# Nanobody edits against a DUF3253 domain-containing protein

The target is a DUF3253 domain-containing protein from Aquiflexum gelatinilyticum.

Target sequence: MANFPDSENPNILTLAIMEMCRVRKGEEFRPEDVVKWLFPESWEYFVEDVHAAMDDLQKKGKIEVLENGEPVCSEGFANADLRIRSKS

Starting nanobody, numbered sequentially along the chain: QVQLQESGGGLVQPGGSLRLSCAASGSFRFDSMTGWYRQDPGKGRELVALIVEDGSSGYAGSVKGRFTISRDNAKNTVYLEMSSLKPEDTAVYYCNAFKDEGKSGLTTFWGQGTQVTVSS

Co-folded model of the target and the binder:
């Protein structure tokens, strides 16, 4: 079992993404920045989880996801130069 | 330099309650994301609870319904209220906070920890 909340309740990562949106004041950031902050020594194990939280927030219209500076609407973000920005 | 200090740990029987506090030295203000983590010897650190700027909070599944994180802005203190404690809650508990340094990134601060022991 992973060292963060169970996989059926991604609330922690969702809250952390939205808080980083607030703190960065509309500047973009990588999803990896969120888990590097929360889990600095083990963040690599949580990369899939933070991408899932990002995808969920994007589908709910809470954030923009960008690739090469352009908004995208896609699933399967396994390749990786994605950025997050607050929608408003 | 900012230091965080946890307090409120101790020895408690199963089913008991404790309240942990996290205070900061200097001019640091708890005005953004703060988390409580715990760690058993020889194991990885587990995120237990998180509170964000607007007071929204999230919890690990293992403590949901038993622990509550809160922030008192007037006292500049973050709390973890723990109830229905179980032996598996035994750990050193750490608070973690951060300060946004703009494009230089986020600076994080950890406390030195407070021991919680749940044993009959």
């Amino acid at each position: 079992m992973a060292n963060f909340p169970d996989s059926e309740n991604p609330n922690i990562l969702t809250l952390a993404i939205m808080e980083m949106c607030r703190v960065r004041k509309g500047e973009e950031f990588r999803p990896e920045d969120v888990v590097k902050w929360l889990f600095p020594e083990s963040w690599e194990y949580f990369v899939e989880d933070v991408h899932a939280a990002m995808d969920d927030l994007q589908k709910k219209g809470k954030i923009e996801v960008l690739e090469n500076g352009e908004p995208v609407c896609s699933e399967g973000f396994a390749n990786a130069d994605l950025r997050i920005r607050s929608k408003s | 330099q900012v230091q965080l200090q946890e307090s409120g740990g101790g020895l408690v029987q199963p089913g008991g309650s404790l309240r942990l506090s996290c205070a900061a030295s200097g001019s640091f203000r708890f005005d953004s994301m703060t988390g409580w983590y715990r760690q058993d010897p020889g194991k990885g650190r587990e995120l237990v609870a998180l509170i964000v700027e607007d007071g929204s909070s999230g919890y690990a599944g293992s403590v949901k319904g038993r622990f509550t994180i809160s922030r008192d802005n007037a006292k500049n203190t973050v709390y973890l209220e723990m109830s229905s404690l179980k032996p598996e809650d035994t750990a050193v508990y750490y608070c973690n906070a951060f300060k946004d340094e703009g494009k230089s990134g986020l600076t994080t601060f950890w406390g030195q920890g407070t021991q919680v022991t749940v044993s009959s």

All structures and binding effects here are model predictions, and experiments might show otherwise.

## CDR1, CDR2 and the helix bearing target Glu19

The V52P+S56T variant's affinity probably sinks far below that of the starting design. Binder Val52 originally packs against target Leu15 and Glu19, while Ser56 only grazes Leu15. The variant has no reliably placed complex, so its contacts are unknown. Proline may distort CDR2, though this step cannot separate the two edits.

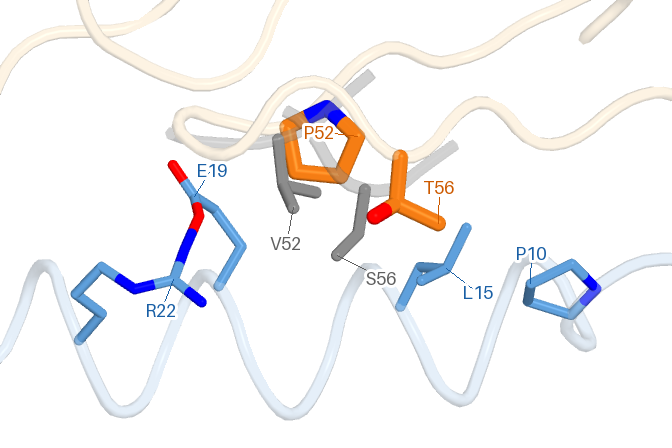
V52P+S56T near target Leu15 and Glu19, with old side chains in gray, new ones in orange and target residues in blue. Each close-up shows one of several predicted models, with close polar atoms joined by dashes; the text counts only contacts that most of the models share.

The model suggests that M33W+S57Q leaves affinity lower than before. Binder Met33 rests on target Ala16, Glu19 and Trp37, and its backbone hydrogen-bonds to Glu19. Tryptophan touches Trp37 and Leu38 instead, perhaps because its rigid ring cannot follow methionine's path. Binder Gln57 stays peripheral, while Glu53 trades its backbone bond to target Glu19 for a salt bridge with Arg22 and approaches Glu19's like charge.

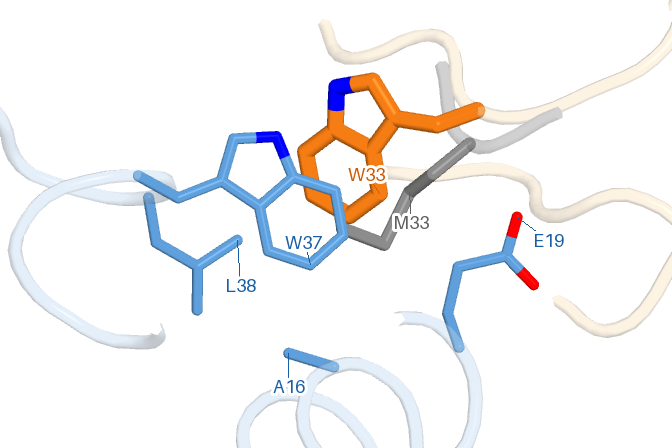
M33W with target Ala16, Glu19, Trp37 and Leu38.

Predicted affinity after S57T+F98M: about unchanged. In CDR3, methionine keeps Phe98's contact with target Trp37 but loses Val23, and binder Thr57 remains marginal. Binder Glu53 loses its backbone bond, while Lys64 and Asp100 form salt bridges with target Glu8 and Lys25. Gains and losses may cancel, and the starting design stays in place.

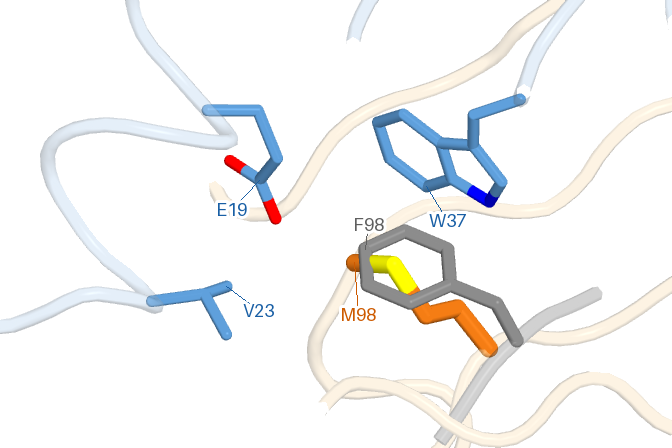
F98M with target Val23 and Trp37.

The L50F+T108K variant's affinity probably falls below that of the starting design. Binder Leu50 packs against target Ile12 and Leu38, whereas phenylalanine leaves Ile12 and meets Ala16, Trp37 and Leu38. Binder Lys108 loosens threonine's contact with target Trp37 and brings a positive charge near Lys36. Either change could be responsible.

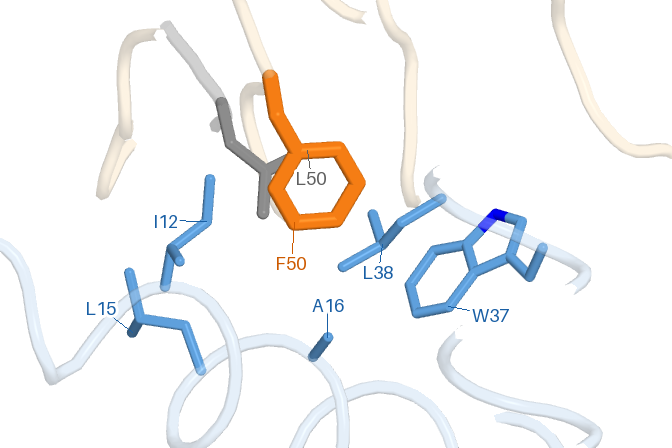
L50F with target Ile12, Ala16, Trp37 and Leu38.

## The edge around target Arg22 and Val23, and the patch at Ile12

The model suggests that S57A+D100Y raises affinity, and both edits are carried forward. The contacts look alike before and after: binder residue 57 skims target Leu15, and residue 100 packs on Val23. An aromatic ring plausibly suits that nonpolar neighbor better than a carboxylate, although the alanine may also contribute.

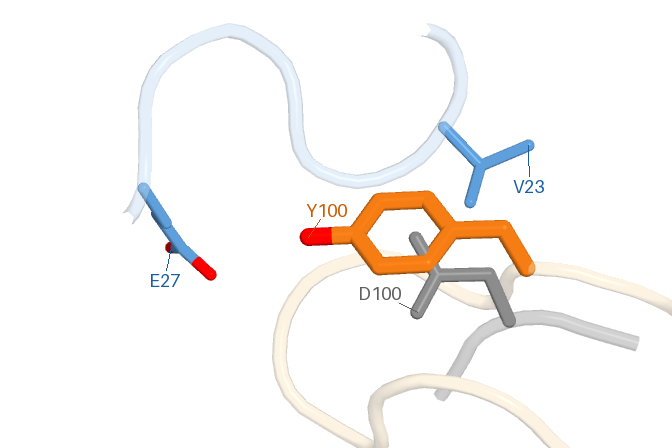
D100Y with target Val23 and Glu27.

Predicted affinity after D31G+G58S: sharply reduced from the best design so far. Binder residue 31 hardly reaches target Arg22 in either form. Ser58 makes closer contact than glycine, packing on target Ile12 and hydrogen-bonding to the backbone of Pro10 and Ile12. However, binder Ser32 loses its hydrogen bond to target Glu19, so the new contacts may come at the expense of CDR1's fit.

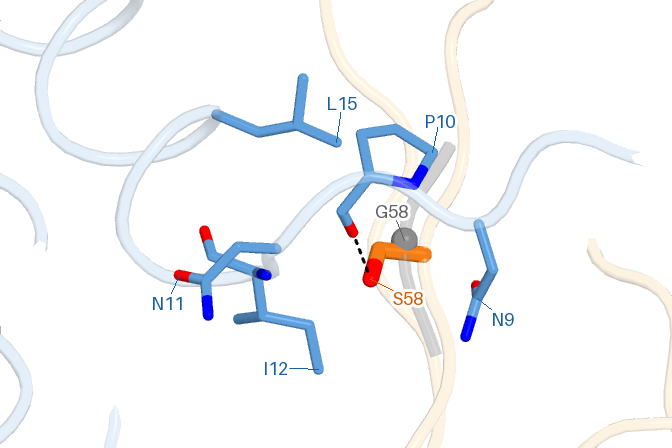
G58S with target Pro10, Ile12 and Leu15.

The S32Y+A57R variant's affinity probably drops below that of the best design so far. Binder Ser32 hydrogen-bonds to target Glu19 and Arg22, whereas tyrosine only leans on Arg22. Binder Arg57, like alanine, scarcely meets target Leu15. A new salt bridge from binder Glu53 to target Arg22 apparently does not replace the small hydroxyl's bonds.

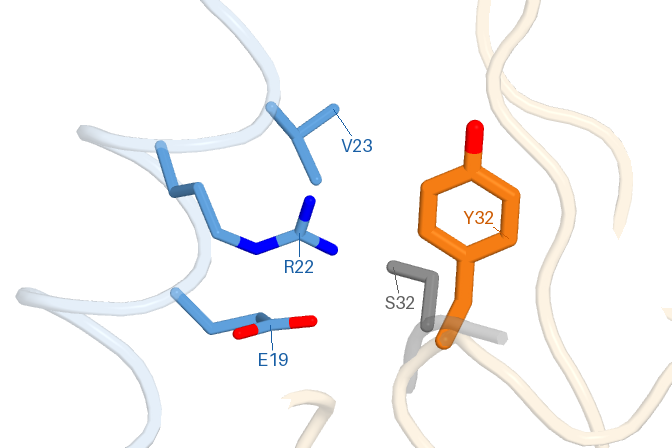
S32Y with target Glu19 and Arg22.

The model suggests that Y100H+T108A leaves affinity much lower than before. Binder His100 still packs on target Val23, and Ala108 gives up only a faint contact with Trp37. Histidine's greater polarity may matter, but the contacts do not explain so large a loss.

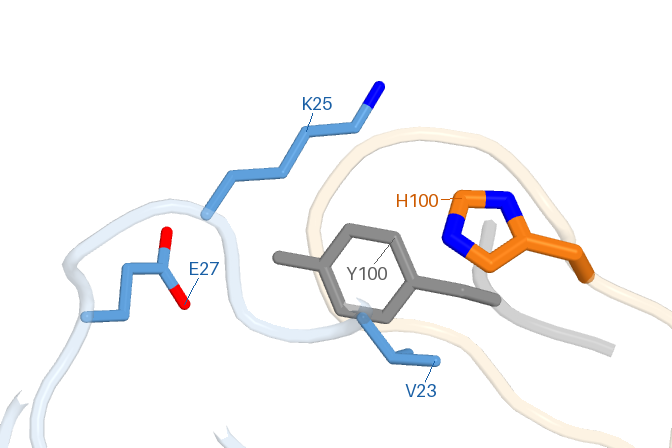
Y100H with target Val23, Lys25 and Glu27.

Predicted affinity after D31A+E53D+L106F: reduced. Binder Phe106 adds target Met20 to leucine's contacts with Val23 and Trp37, and residue 31 stays marginal. Binder Asp53 forms a salt bridge with target Arg22 but lacks Glu53's backbone bond to Glu19. That loss may contribute, though it also occurs with S57T+F98M, where predicted affinity holds.

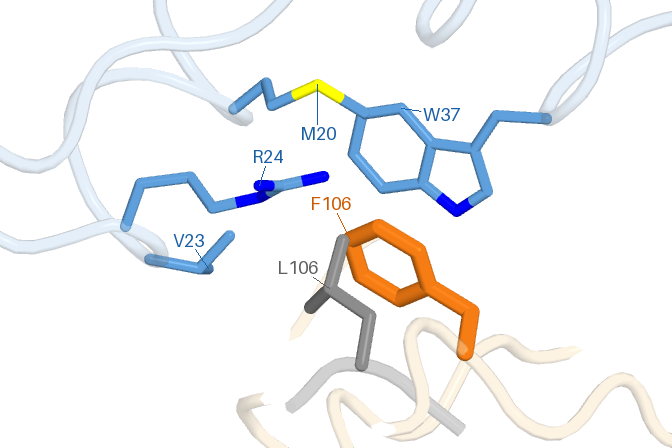
L106F with target Met20, Val23 and Trp37.

The L50W+S56H variant's affinity probably lies far below that of the best design so far. In that design, binder Leu50 sits against target Ala16 and Leu38, and Ser56 brushes Leu15. The variant cannot be placed on the target with confidence. Tryptophan may be too bulky for leucine's space, but histidine's part is unresolved.

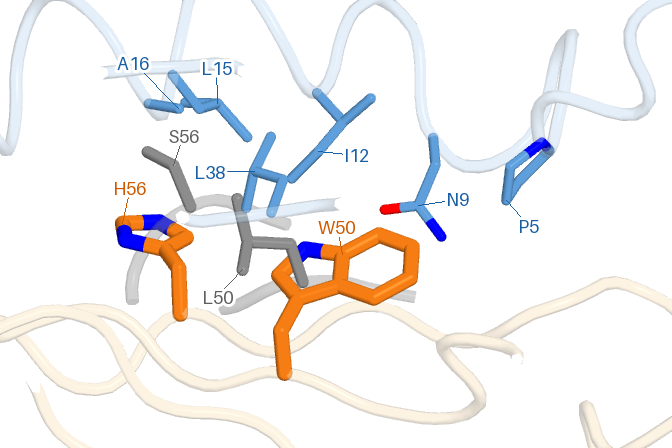
L50W+S56H with target Ile12, Leu15, Ala16 and Leu38.

The model suggests that L50Y+E53T lowers affinity greatly. Again no dependable binding arrangement emerges. The edits replace both the binder leucine against target Ala16 and Leu38 and the glutamate beside Glu19 and Arg22. All three aromatic residues at binder position 50 appear in poorer variants, which suggests limited room there.

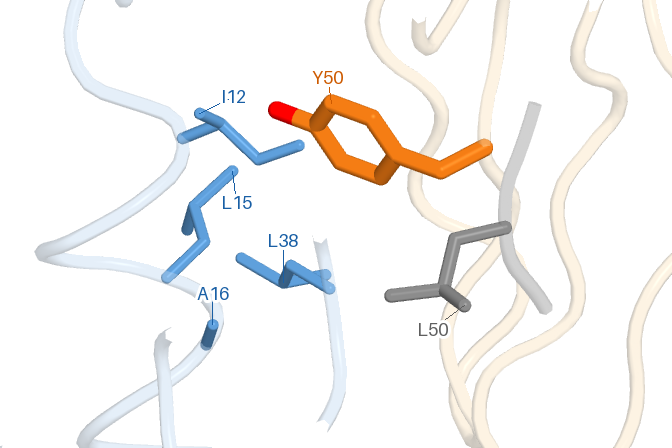
L50Y with target Ile12, Ala16 and Leu38.

## CDR3 and its neighbors around target Val23 and Trp37

Predicted affinity after Y100I+T108S: improved, making this the best design so far. Binder Ile100 packs on target Val23 as tyrosine does, consistent with a preference for a substantial hydrophobic group. Ser108 loses threonine's faint touch on target Trp37. Elsewhere, binder Asp31 gains a backbone hydrogen bond to target Arg22 and Met33 reaches Leu38, so the benefit may be partly indirect.

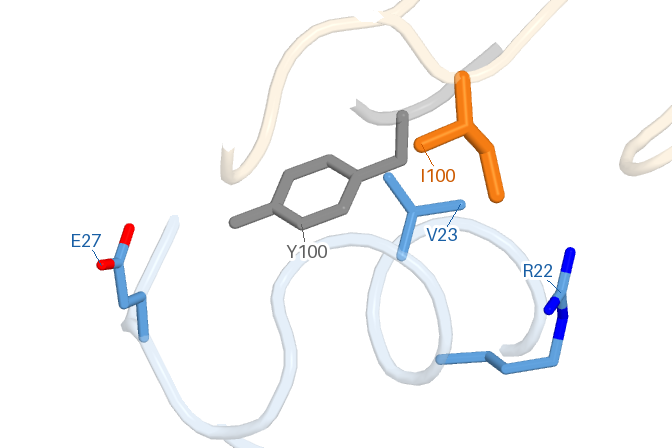
Y100I with target Arg22, Val23 and Glu27.

The D31Y+E53L+L106V variant's affinity probably sinks well below that of the best design so far. Binder Tyr31 loses the backbone bond to target Arg22, Leu53 loses the one to Glu19, and the shorter Val106 keeps Trp37 but no longer reaches Val23. Two acidic side chains near target Arg22 also disappear. These losses may add up.

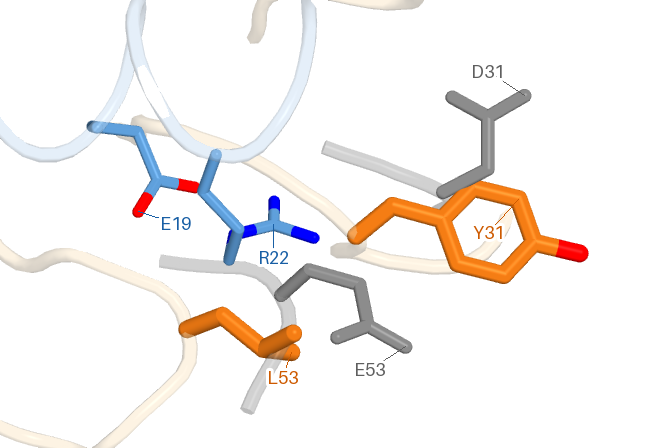
E53L and D31Y with target Glu19 and Arg22.

The model suggests that I100Y+S104G leaves affinity lower than before. Binder Tyr100 extends beyond target Val23 to pack on Arg24 and hydrogen-bond to Glu27, but Gly104 forfeits serine's hydrogen bonds to those same two residues. Binder Phe98 also loses target Leu38, and Leu106 loses Val23. Tyrosine's added reach seems insufficient to cover these losses.

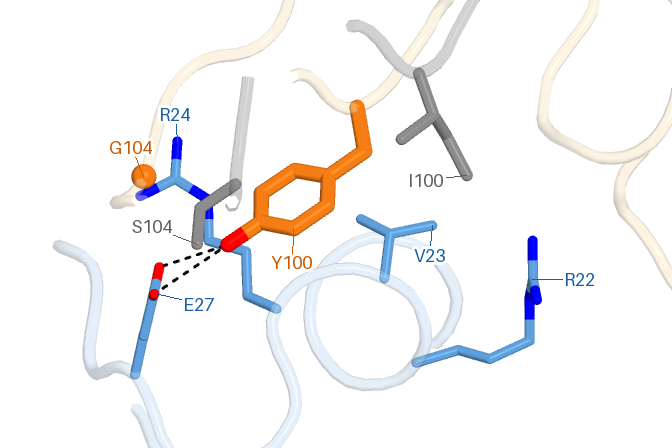
I100Y+S104G with target Val23, Arg24 and Glu27.

Predicted affinity after T34V+I100Y+S104G: improved, and all three edits are carried forward. Binder residues 100 and 104 exchange contacts as in the previous step, so the difference lies with T34V. Neither threonine nor valine there makes steady contact with the target. Yet the nanobody shifts: its Leu106 moves from target Val23 to Met20, and its Thr107 backbone gains a hydrogen bond to Trp37. Valine, similar in shape but nonpolar, may alter packing within the nanobody and so reposition the loops.

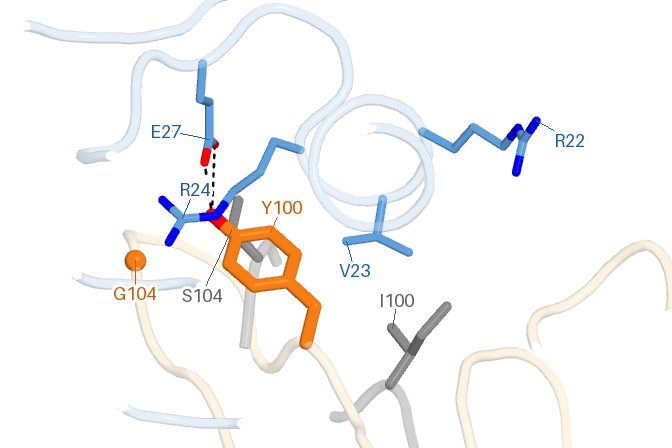
I100Y+S104G, in the variant with T34V, beside target Val23, Arg24 and Glu27.

## The binder's surface against target Trp37 and Leu38

The S32V+L50Q variant's affinity probably falls far below that of the best design so far. Binder Val32 cannot make serine's hydrogen bond to target Glu19, and Gln50 leaves Leu38 for Ile12, placing a polar amide on a hydrophobic surface. The disturbance seems to spread, as binder Tyr100 loses target Arg24 and Glu27, and Leu106 returns from Met20 to Val23.

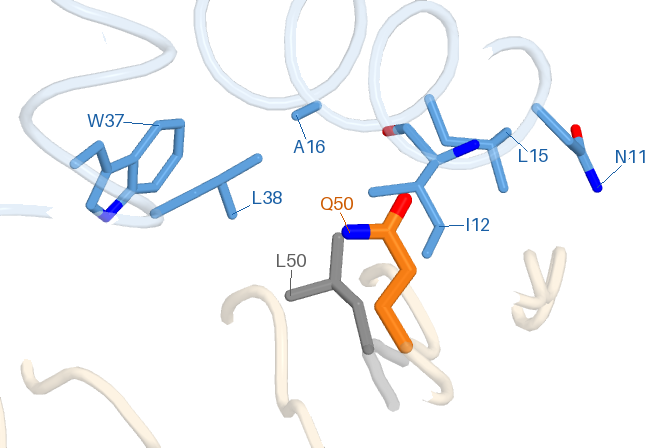
L50Q with target Ile12, Leu15 and Leu38.

The model suggests that L50I+N96L+A97S leaves affinity much lower than before. Binder Ile50 packs on target Ile12 and Leu15 instead of Leu38, hinting that shape matters as well as hydrophobicity. Binder Asn96 packs on target Trp37 and Ala97 grazes it, but neither replacement holds any steady contact. The hydrogen bonds from binder Ser32 and Thr107 also vanish, as does Leu106's contact with target Met20.

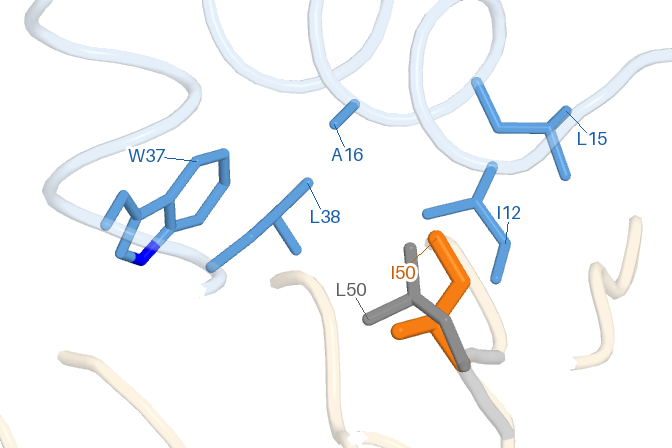
L50I with target Ile12, Leu15 and Leu38.

## The interface as a whole

The best design overall carries T34V+S57A+D100Y+S104G+T108S. Its predicted affinity is far higher than that of the starting design, and its interface is modelled with confidence.

Final sequence: QVQLQESGGGLVQPGGSLRLSCAASGSFRFDSMVGWYRQDPGKGRELVALIVEDGSAGYAGSVKGRFTISRDNAKNTVYLEMSSLKPEDTAVYYCNAFKYEGKGGLTSFWGQGTQVTVSS

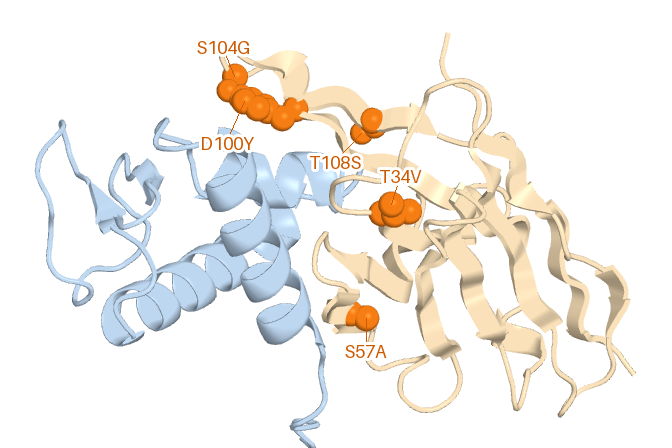
The final complex, with the target in pale blue, the binder in pale orange and side chains that differ from the start as orange spheres.

The predictions favor a binder that covers the target's hydrophobic helical surface with closely fitting side chains. Binder Met33 lies on target Ala16, Glu19 and Trp37, Leu47 on Ile12 and Phe39, Leu50 on Leu38, and Val52 on Leu15 and Glu19. From CDR3, Phe98 covers target Met20, Val23 and Trp37, and Leu106 adds to the contact with Met20. Binder Asn96, Thr107 and Ser108 surround target Trp37 with packing and hydrogen bonds. Position 100 appears to suit tyrosine or isoleucine against target Val23, with tyrosine also reaching Arg24 and Glu27 in the final design. Behind the interface, valine is favored at binder position 34, at least alongside Tyr100 and Gly104.

The favored polar contacts include a small hydroxyl at binder position 32 and the Glu53 backbone, both bonded to target Glu19. In the framework, Tyr37 bonds to the backbone of target Leu38, the Arg45 backbone bonds to Glu41, and Lys64 pairs with Glu8.

Although these edits all come in combinations, the predictions argue against replacing binder Leu50 with aromatic, polar or β-branched residues, and against tryptophan at 33, proline at 52 or histidine at 100. They also disfavor giving up Ser32's bond to target Glu19 for extra contacts elsewhere.